The target was a carboxypeptidase regulatory-like domain-containing protein.

Target sequence: MRQTLYLILTALAVGCGSDRVPTYPVSGRVVFANGNPVRHGTVELMSVEHNTAATGKIDHDGGFVLGTYTPNDGATPGAHDAIVVQMVIDDGSFEHTVDHGDKVPTKHAAYETSGLTVAVEHDQENVITITIDAQMPHGR

Starting nanobody (VHH), numbered sequentially along the chain: QLQLVESGGGLVQAGGSLRLSCTASGSTYNMGWFRQGPGKEREFVAVINGDGSSTYYVDSVKGRFTISRDNAKNTLYLQMNSLKSEDTAVYYCAASLFDNYVFRYWGKGTRVTVSS

In silico complex, binder last:
Amino acid sequence: MRQTLYLILTALAVGCGSDRVPTYPVSGRVVFANGNPVRHGTVELMSVEHNTAATGKIDHDGGFVLGTYTPNDGATPGAHDAIVVQMVIDDGSFEHTVDHGDKVPTKHAAYETSGLTVAVEHDQENVITITIDAQMPHGR
Amino acid sequence: QLQLVESGGGLVQAGGSLRLSCTASGSTYNMGWFRQGPGKEREFVAVINGDGSSTYYVDSVKGRFTISRDNAKNTLYLQMNSLKSEDTAVYYCAASLFDNYVFRYWGKGTRVTVSS
């Protein structure tokens, strides 16, 4: 069982270069401090140590699953700076009338201003919550 | 009423470069490029904040595309290098009026076709 995990990670590392840092599963939710979900956008992590990025789309309930080298393969271990990028298409079409919820402040869309951090533990599934301290009203 | 007009689309060979422009009829806050490929939903490509100090890109274009803006001319740019067939799409300019990434104003798009 443990050998299977190492074989998979080793194969991914060999596939694009011998130096690939292994990844471990990361999923979770993005919420505002009041408990309401962030209902649209993308989570991105940038590893402090490994210079790798992991990304995942945020579903309507605030859930996300991260990938680094392939979809859903997780993130490299250790500390990560995090951003939450929320791009809302508001073009008046009925397909874009879905409740987008409250807005994530734009400070969280850049690593220099975001202030969000995530720790990824090796050899386990990581289920995390990213909490946004402030929110903007709709249309603001 | 704010209007956005894209230009610079066309037919280009894979590996080539293209520069898109978008002129706004008035002041904006944040601006961005979105694209819609055949049979696909409109997806974000790149965004830039109001003073141009912060940018964000979809992973598939990082290192190849550069968003920039010239606020004196109310113009947004997208420099597209190392183009691939999957970059074929209608590219839309978008803008917000507030300090958020809610894009309420849209151009009609400019078509980019990347041939192999």
């Amino acid at each position: 069982m443990r050998q299977t995990l190492y074989l998979i990670l080793t194969a991914l590392a060999v596939g694009c270069g011998s130096d690939r840092v292994p990844t471990y599963p990361v999923s979770g939710r993005v919420v505002f401090a009041n408990g309401n979900p962030v209902r649209h956008g993308t989570v991105e992590l940038m590893s402090v140590e490994h210079n790798t990025a992991a990304t995942g789309k945020i579903d309507h309930d605030g859930g996300f699953v991260l990938g680094t080298y392939t979809p859903n393969d997780g993130a490299t271990p250790g500390a990560h700076d995090a951003i939450v990028v929320q791009m809302v298409i508001d073009d008046g079409s009925f397909e874009h009338t879905v409740d987008h919820g409250d807005k994530v402040p734009t400070k969280h869309a850049a690593y220099e201003t975001s202030g969000l951090t995530v720790a990824v533990e090796h050899d386990q599934e990581n289920v995390i919550t990213i909490t946004i301290d402030a929110q903007m009203p709709h249309g603001r | 009423q704010l209007q956005l007009v894209e230009s610079g689309g066309g037919l280009v060979q894979a590996g080539g470069s293209l520069r898109l422009s978008c002129t706004a009829s008035g002041s904006t806050y944040n601006m961005g490029w979105f694209r819609q490929g055949p049979g696909k939903e409109r997806e974000f490509v790149a965004v830039i904040n109001g003073d141009g100090s912060s940018t964000y890109y979809v992973d598939s274009v990082k290192g190849r595309f550069t968003i920039s803006r010239d606020n004196a001319k109310n113009t947004l740019y997208l420099q597209m290098n190392s183009l691939k067939s999957e970059d074929t799409a209608v590219y839309y300019c978008a803008a917000s009026l507030f300090d958020n990434y809610v894009f309420r104003y849209w151009g009609k798009g400019t078509r980019v076709t990347v041939s192999s």

All structures and binding outcomes here were predicted from modelled interfaces, not measured.

With N100W, predicted binding came out weaker than for the starting design, which remained the baseline. The binder's Asn100 had only grazed target Thr106, and with tryptophan there the complex could not be modelled reliably. The large indole may have been hard to accommodate in this part of CDR3, the third binding loop.

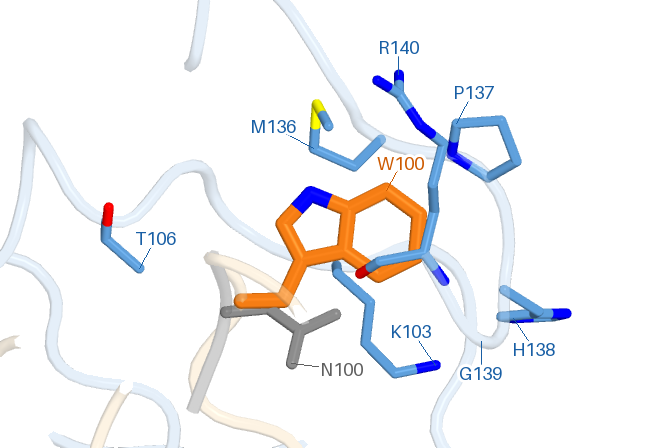
N100W laid onto the baseline pose near target Lys103 and Thr106, with the old side chain gray, the new one orange and target residues blue. In every panel, a dashed line is a polar contact in that particular model; some don't hold up in repeat predictions, and the text doesn't count them.

Relative to the baseline, D99G+Y101T was predicted to disfavor complex formation. Binder Asp99 had hydrogen-bonded to target Thr106, while binder Tyr101 had rested against target Met87, Thr106 and Ala109. The variant had no dependable pose. Losing either the carboxylate or the ring could have been responsible.

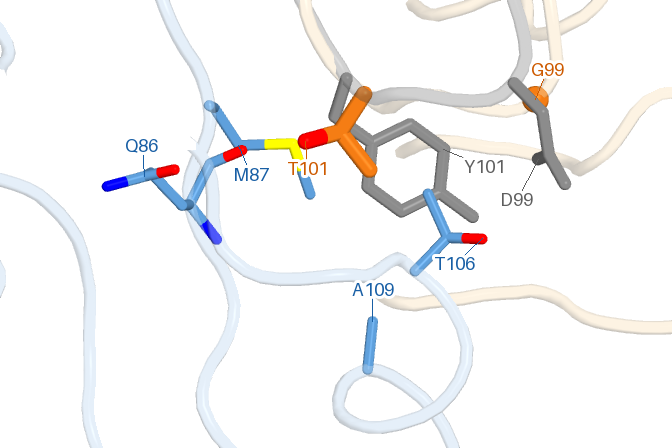
D99G+Y101T overlaid on the baseline pose beside target Met87, Thr106 and Ala109.

According to the prediction, the Y101F variant bound the target better than the baseline. Phenylalanine kept the packing against target Met87, Thr106 and Ala109 and the backbone hydrogen bond with Val88, suggesting that this largely nonpolar patch suited a ring without a hydroxyl. Binder Tyr56 also traded contacts with target Glu44 and Val85 for Met87 and Ala109, and binder Phe103 reached target Met87. Y101F was carried forward.

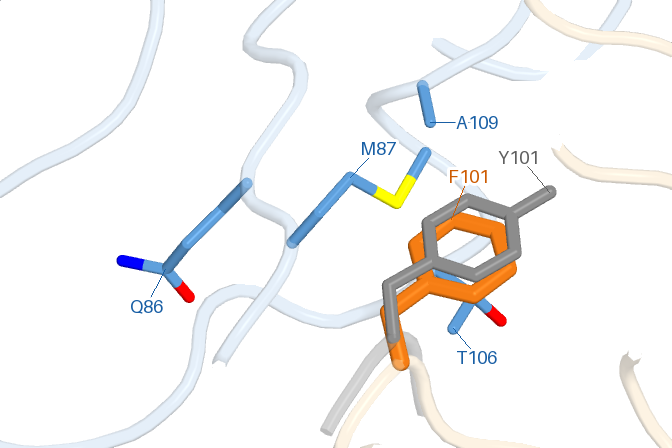
Y101F with target Gln86, Met87, Thr106 and Ala109.

With R104N, computed binding came out far weaker than for the new baseline. Binder Arg104 had lain against target Asp90 and formed a salt bridge with it. Short, neutral asparagine could not supply that charge pair, which may explain why no convincing complex emerged.

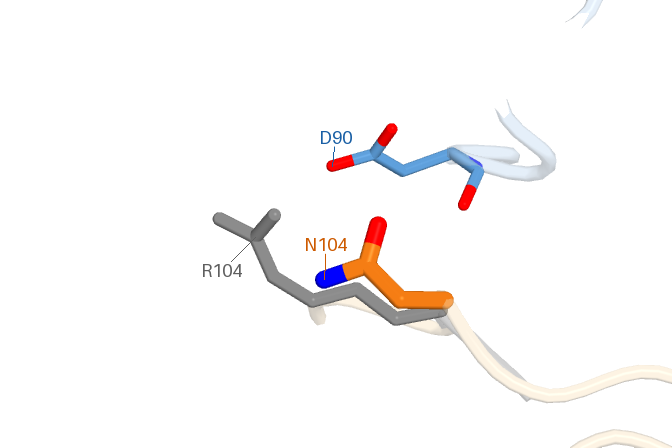
R104N placed on the baseline pose next to target Asp90.

Relative to the baseline, D99Q+R104K seemed in the model to strongly disfavor complex formation. Binder Asp99 had only brushed target Thr106 at this stage, whereas binder Arg104 had paired with target Asp90. Although lysine kept the positive charge, the variant could not be placed with confidence. Arginine's reach and shape may have mattered, but the glutamine could also have done the damage.

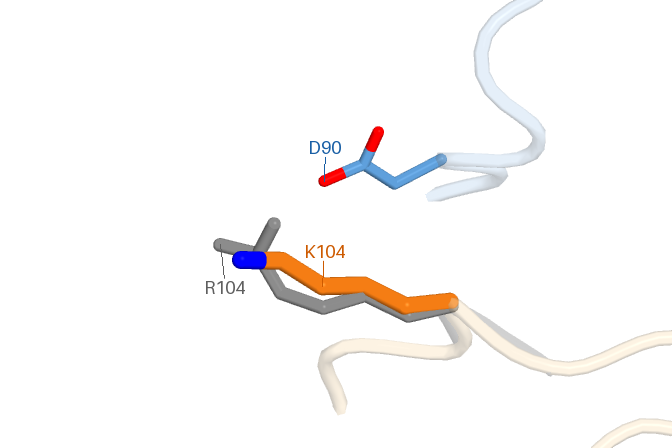
The R104K edit superimposed on the baseline pose near target Asp90.

The N30S+N100S variant was predicted to bind far better than the baseline, and replaced it. Binder Ser30 lightly touched target Thr106, where asparagine had made no lasting contact, and binder Ser100 settled against target Lys103, previously only skimmed. The pose shifted: binder Asn49 and Ser54 gained hydrogen bonds to target Thr106 and Thr113, respectively, while some packing and the salt bridge from binder Lys62 to target Glu44 were lost. Smaller side chains perhaps allowed a better seating, though neither edit could be credited alone.

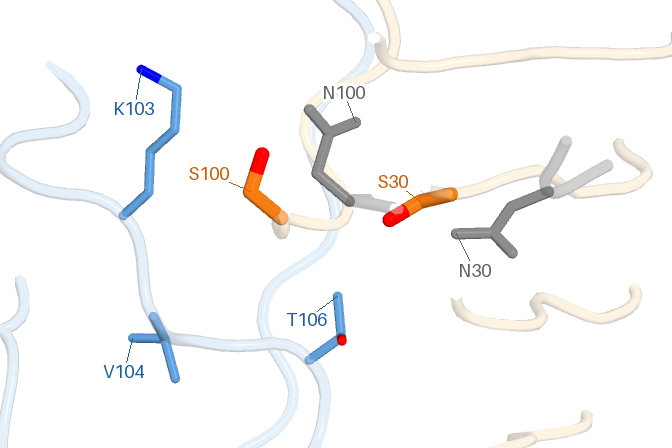
N30S+N100S with target Lys103, Val104 and Thr106.

With Y29S, predicted binding came out about equal to the baseline, and the edit was not kept. Binder Tyr29 had made only glancing contact with target His138, and serine made no persistent contact at all. This peripheral ring apparently contributed little.

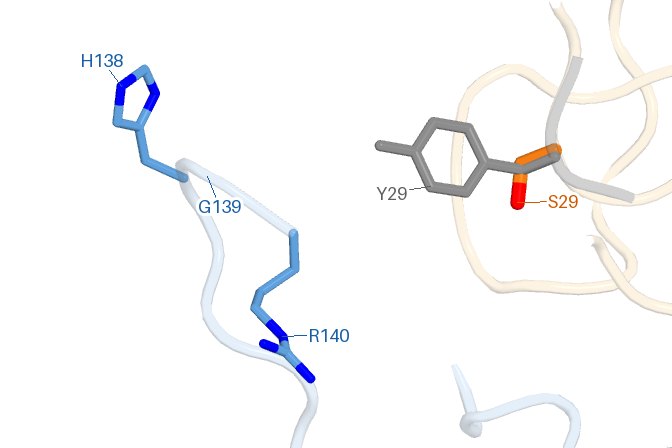
Y29S near target His138, Gly139 and Arg140.

Relative to the baseline, S54E+S100G was computed to disfavor complex formation by a wide margin. It removed the binder's Ser54, hydrogen-bonded to target Thr113, and its Ser100, packed against target Lys103, leaving no trustworthy pose. Glutamate may have been too long for the first site, or glycine may have loosened the loop at the second.

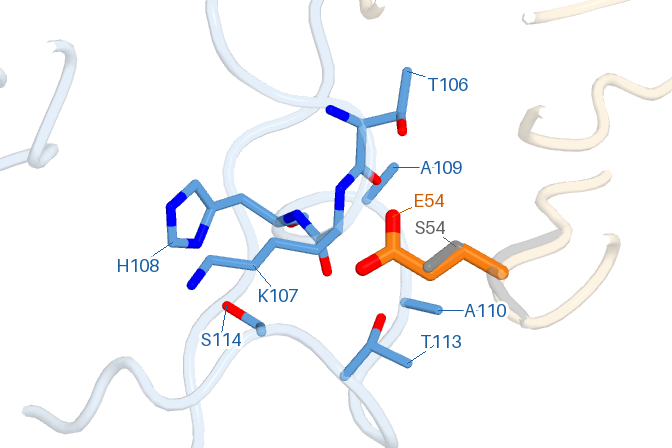
The S54E edit laid onto the baseline pose near target Lys107, Ala110 and Thr113.

According to the prediction, the Y56F variant bound much as the baseline did. Binder Tyr56 by now hydrogen-bonded to target Glu44 again and packed against Glu44, Ile83, Val85 and Met87. Phenylalanine lost the bond but kept all the packing, so the hydroxyl appeared dispensable, perhaps because bonding to the target only repaid the cost of leaving water. Tyrosine stayed.

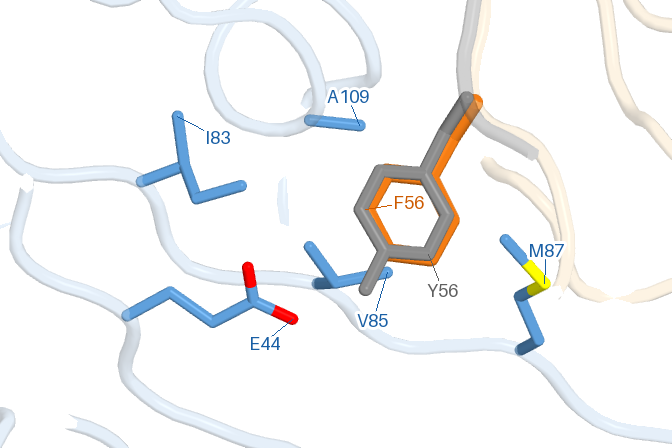
Y56F among target Glu44, Ile83, Val85 and Met87.

With F101L+F103R, modelled binding came out far weaker than for the baseline. Binder Phe101 had covered target Met87, Thr106 and Ala109, and both phenylalanines had made backbone hydrogen bonds to target Val88, with Phe103 also bonding to target Asp90. The variant yielded no reliable arrangement. Replacing the rings may have unsettled this backbone pairing, but the share of each edit was unknown.

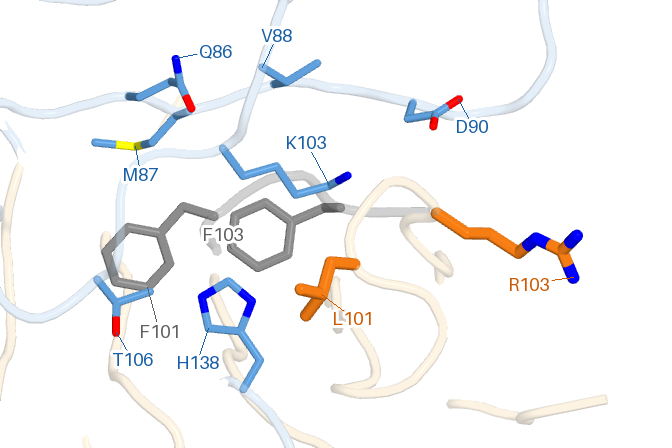
F101L+F103R overlaid on the baseline pose with target Met87, Val88, Asp90 and Thr106.

Relative to the baseline, F98D was predicted to favor complex formation. Binder Phe98 had lacked a stable partner, whereas aspartate lay against target Lys103 and formed a salt bridge with it. Binder Arg104 also came near that lysine, but the new charge pair apparently outweighed any repulsion. F98D joined the baseline.

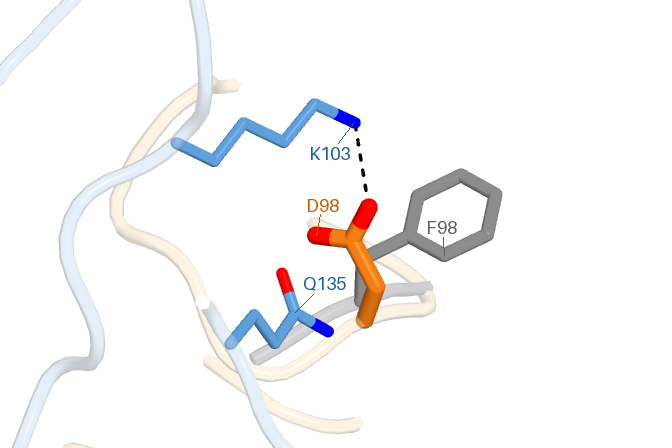
F98D with target Lys103 and Gln135.

In the prediction, the D99S variant bound worse than this baseline. Binder Asp99 had packed against target Thr106 and hydrogen-bonded to both its backbone and its side chain. Serine instead made a backbone-to-backbone bond there and touched target Met136. Binder Asn49 also lost its bond to target Thr106, and binder Val102 its contact with target His100. The carboxylate probably helped organize this region.

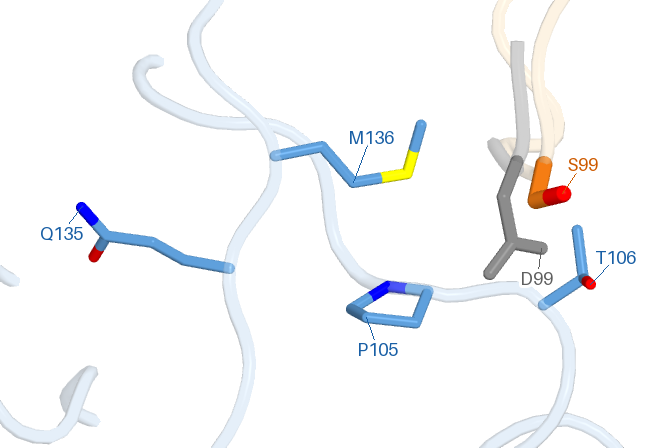
D99S beside target Pro105, Thr106 and Met136.

With F103L, predicted binding came out weaker than for the baseline. Leucine preserved the binder's backbone hydrogen bonds with target Val88 and Asp90, so the contacts did not explain the loss. The phenylalanine ring may have supported the shape of the binder's own loop.

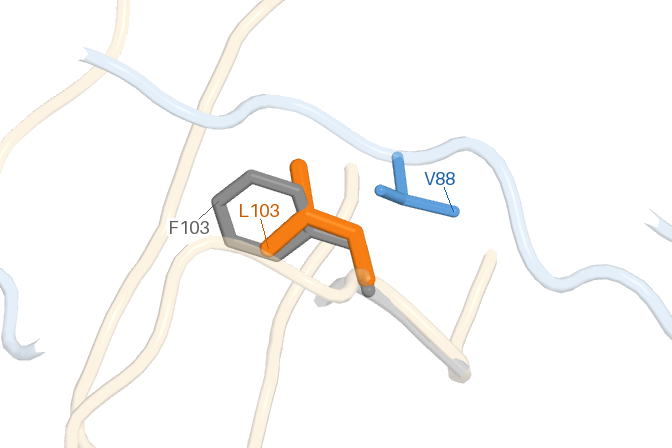
F103L next to target Val88.

Relative to the baseline, S54R+S100N seemed in the model to heavily disfavor complex formation. Binder Arg54 gave up serine's hydrogen bond to target Thr113 and scarcely reached Ala110, while binder Asn100 left target Lys103 for a faint contact with Thr106. Binder Asn49, Tyr56 and Asp98 also lost interactions with target Thr106, Ile83 and Lys103, respectively. One or both larger side chains plausibly disturbed the wider fit.

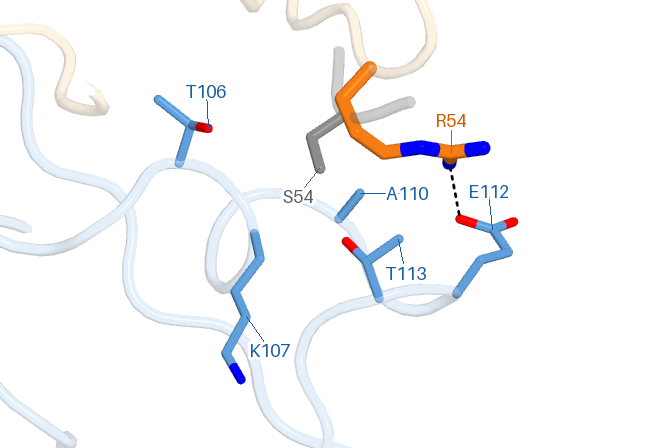
The S54R edit near target Thr106, Ala110 and Thr113.

According to the prediction, the D99T variant bound far worse than the baseline. Binder Thr99 bonded to target Thr106 through its backbone, where aspartate had used its side chain, and binder Asn49 again lost its bond to that residue. As with serine, a hydroxyl seemed a poor substitute for the carboxylate, although the contacts did not show why this loss was larger.

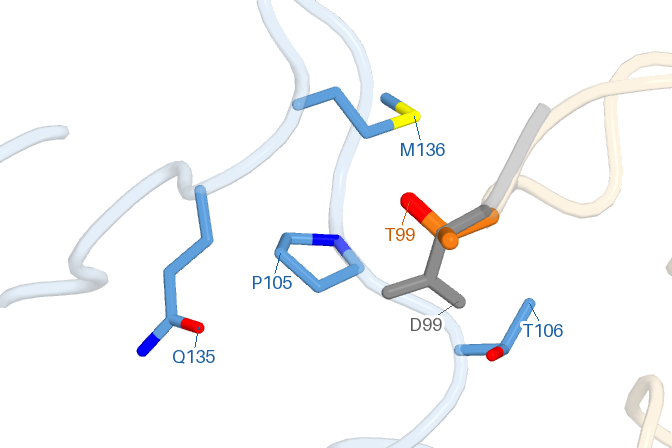
D99T beside target Pro105, Thr106 and Met136.

The best design overall carried N30S+F98D+N100S+Y101F. Its interface was modelled with confidence, and it was predicted to bind far better than the starting nanobody.

Final sequence: QLQLVESGGGLVQAGGSLRLSCTASGSTYSMGWFRQGPGKEREFVAVINGDGSSTYYVDSVKGRFTISRDNAKNTLYLQMNSLKSEDTAVYYCAASLDDSFVFRYWGKGTRVTVSS

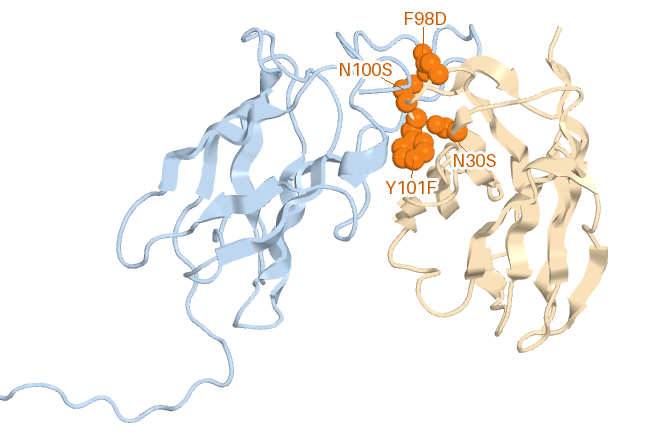
The whole final complex, with the target pale blue, the binder pale orange and the side chains that differ from the start as orange spheres.

Taken together, the predictions favored a binder that gripped the target loop from Met87 to Asp91. Binder Phe101 and Phe103 paired with its backbone, and phenylalanine was preferred over tyrosine at 101 and over leucine at 103. Binder Arg104 supplied a salt bridge to target Asp90, and either tyrosine or phenylalanine at 56 covered target Ile83, Val85 and Met87. The binder's Phe34, Arg42, Phe44, Val47, Val102 and Trp106 also lined the loop but were never varied.

Around this core, the predictions favored short polar side chains on the binder: aspartate at 98 for target Lys103, aspartate at 99 for target Thr106, and serines at 30, 54 and 100, although the evidence for those serines came from paired edits. They argued against tryptophan at 100, serine or threonine at 99, asparagine at 104 and, less certainly, long charged side chains at 54.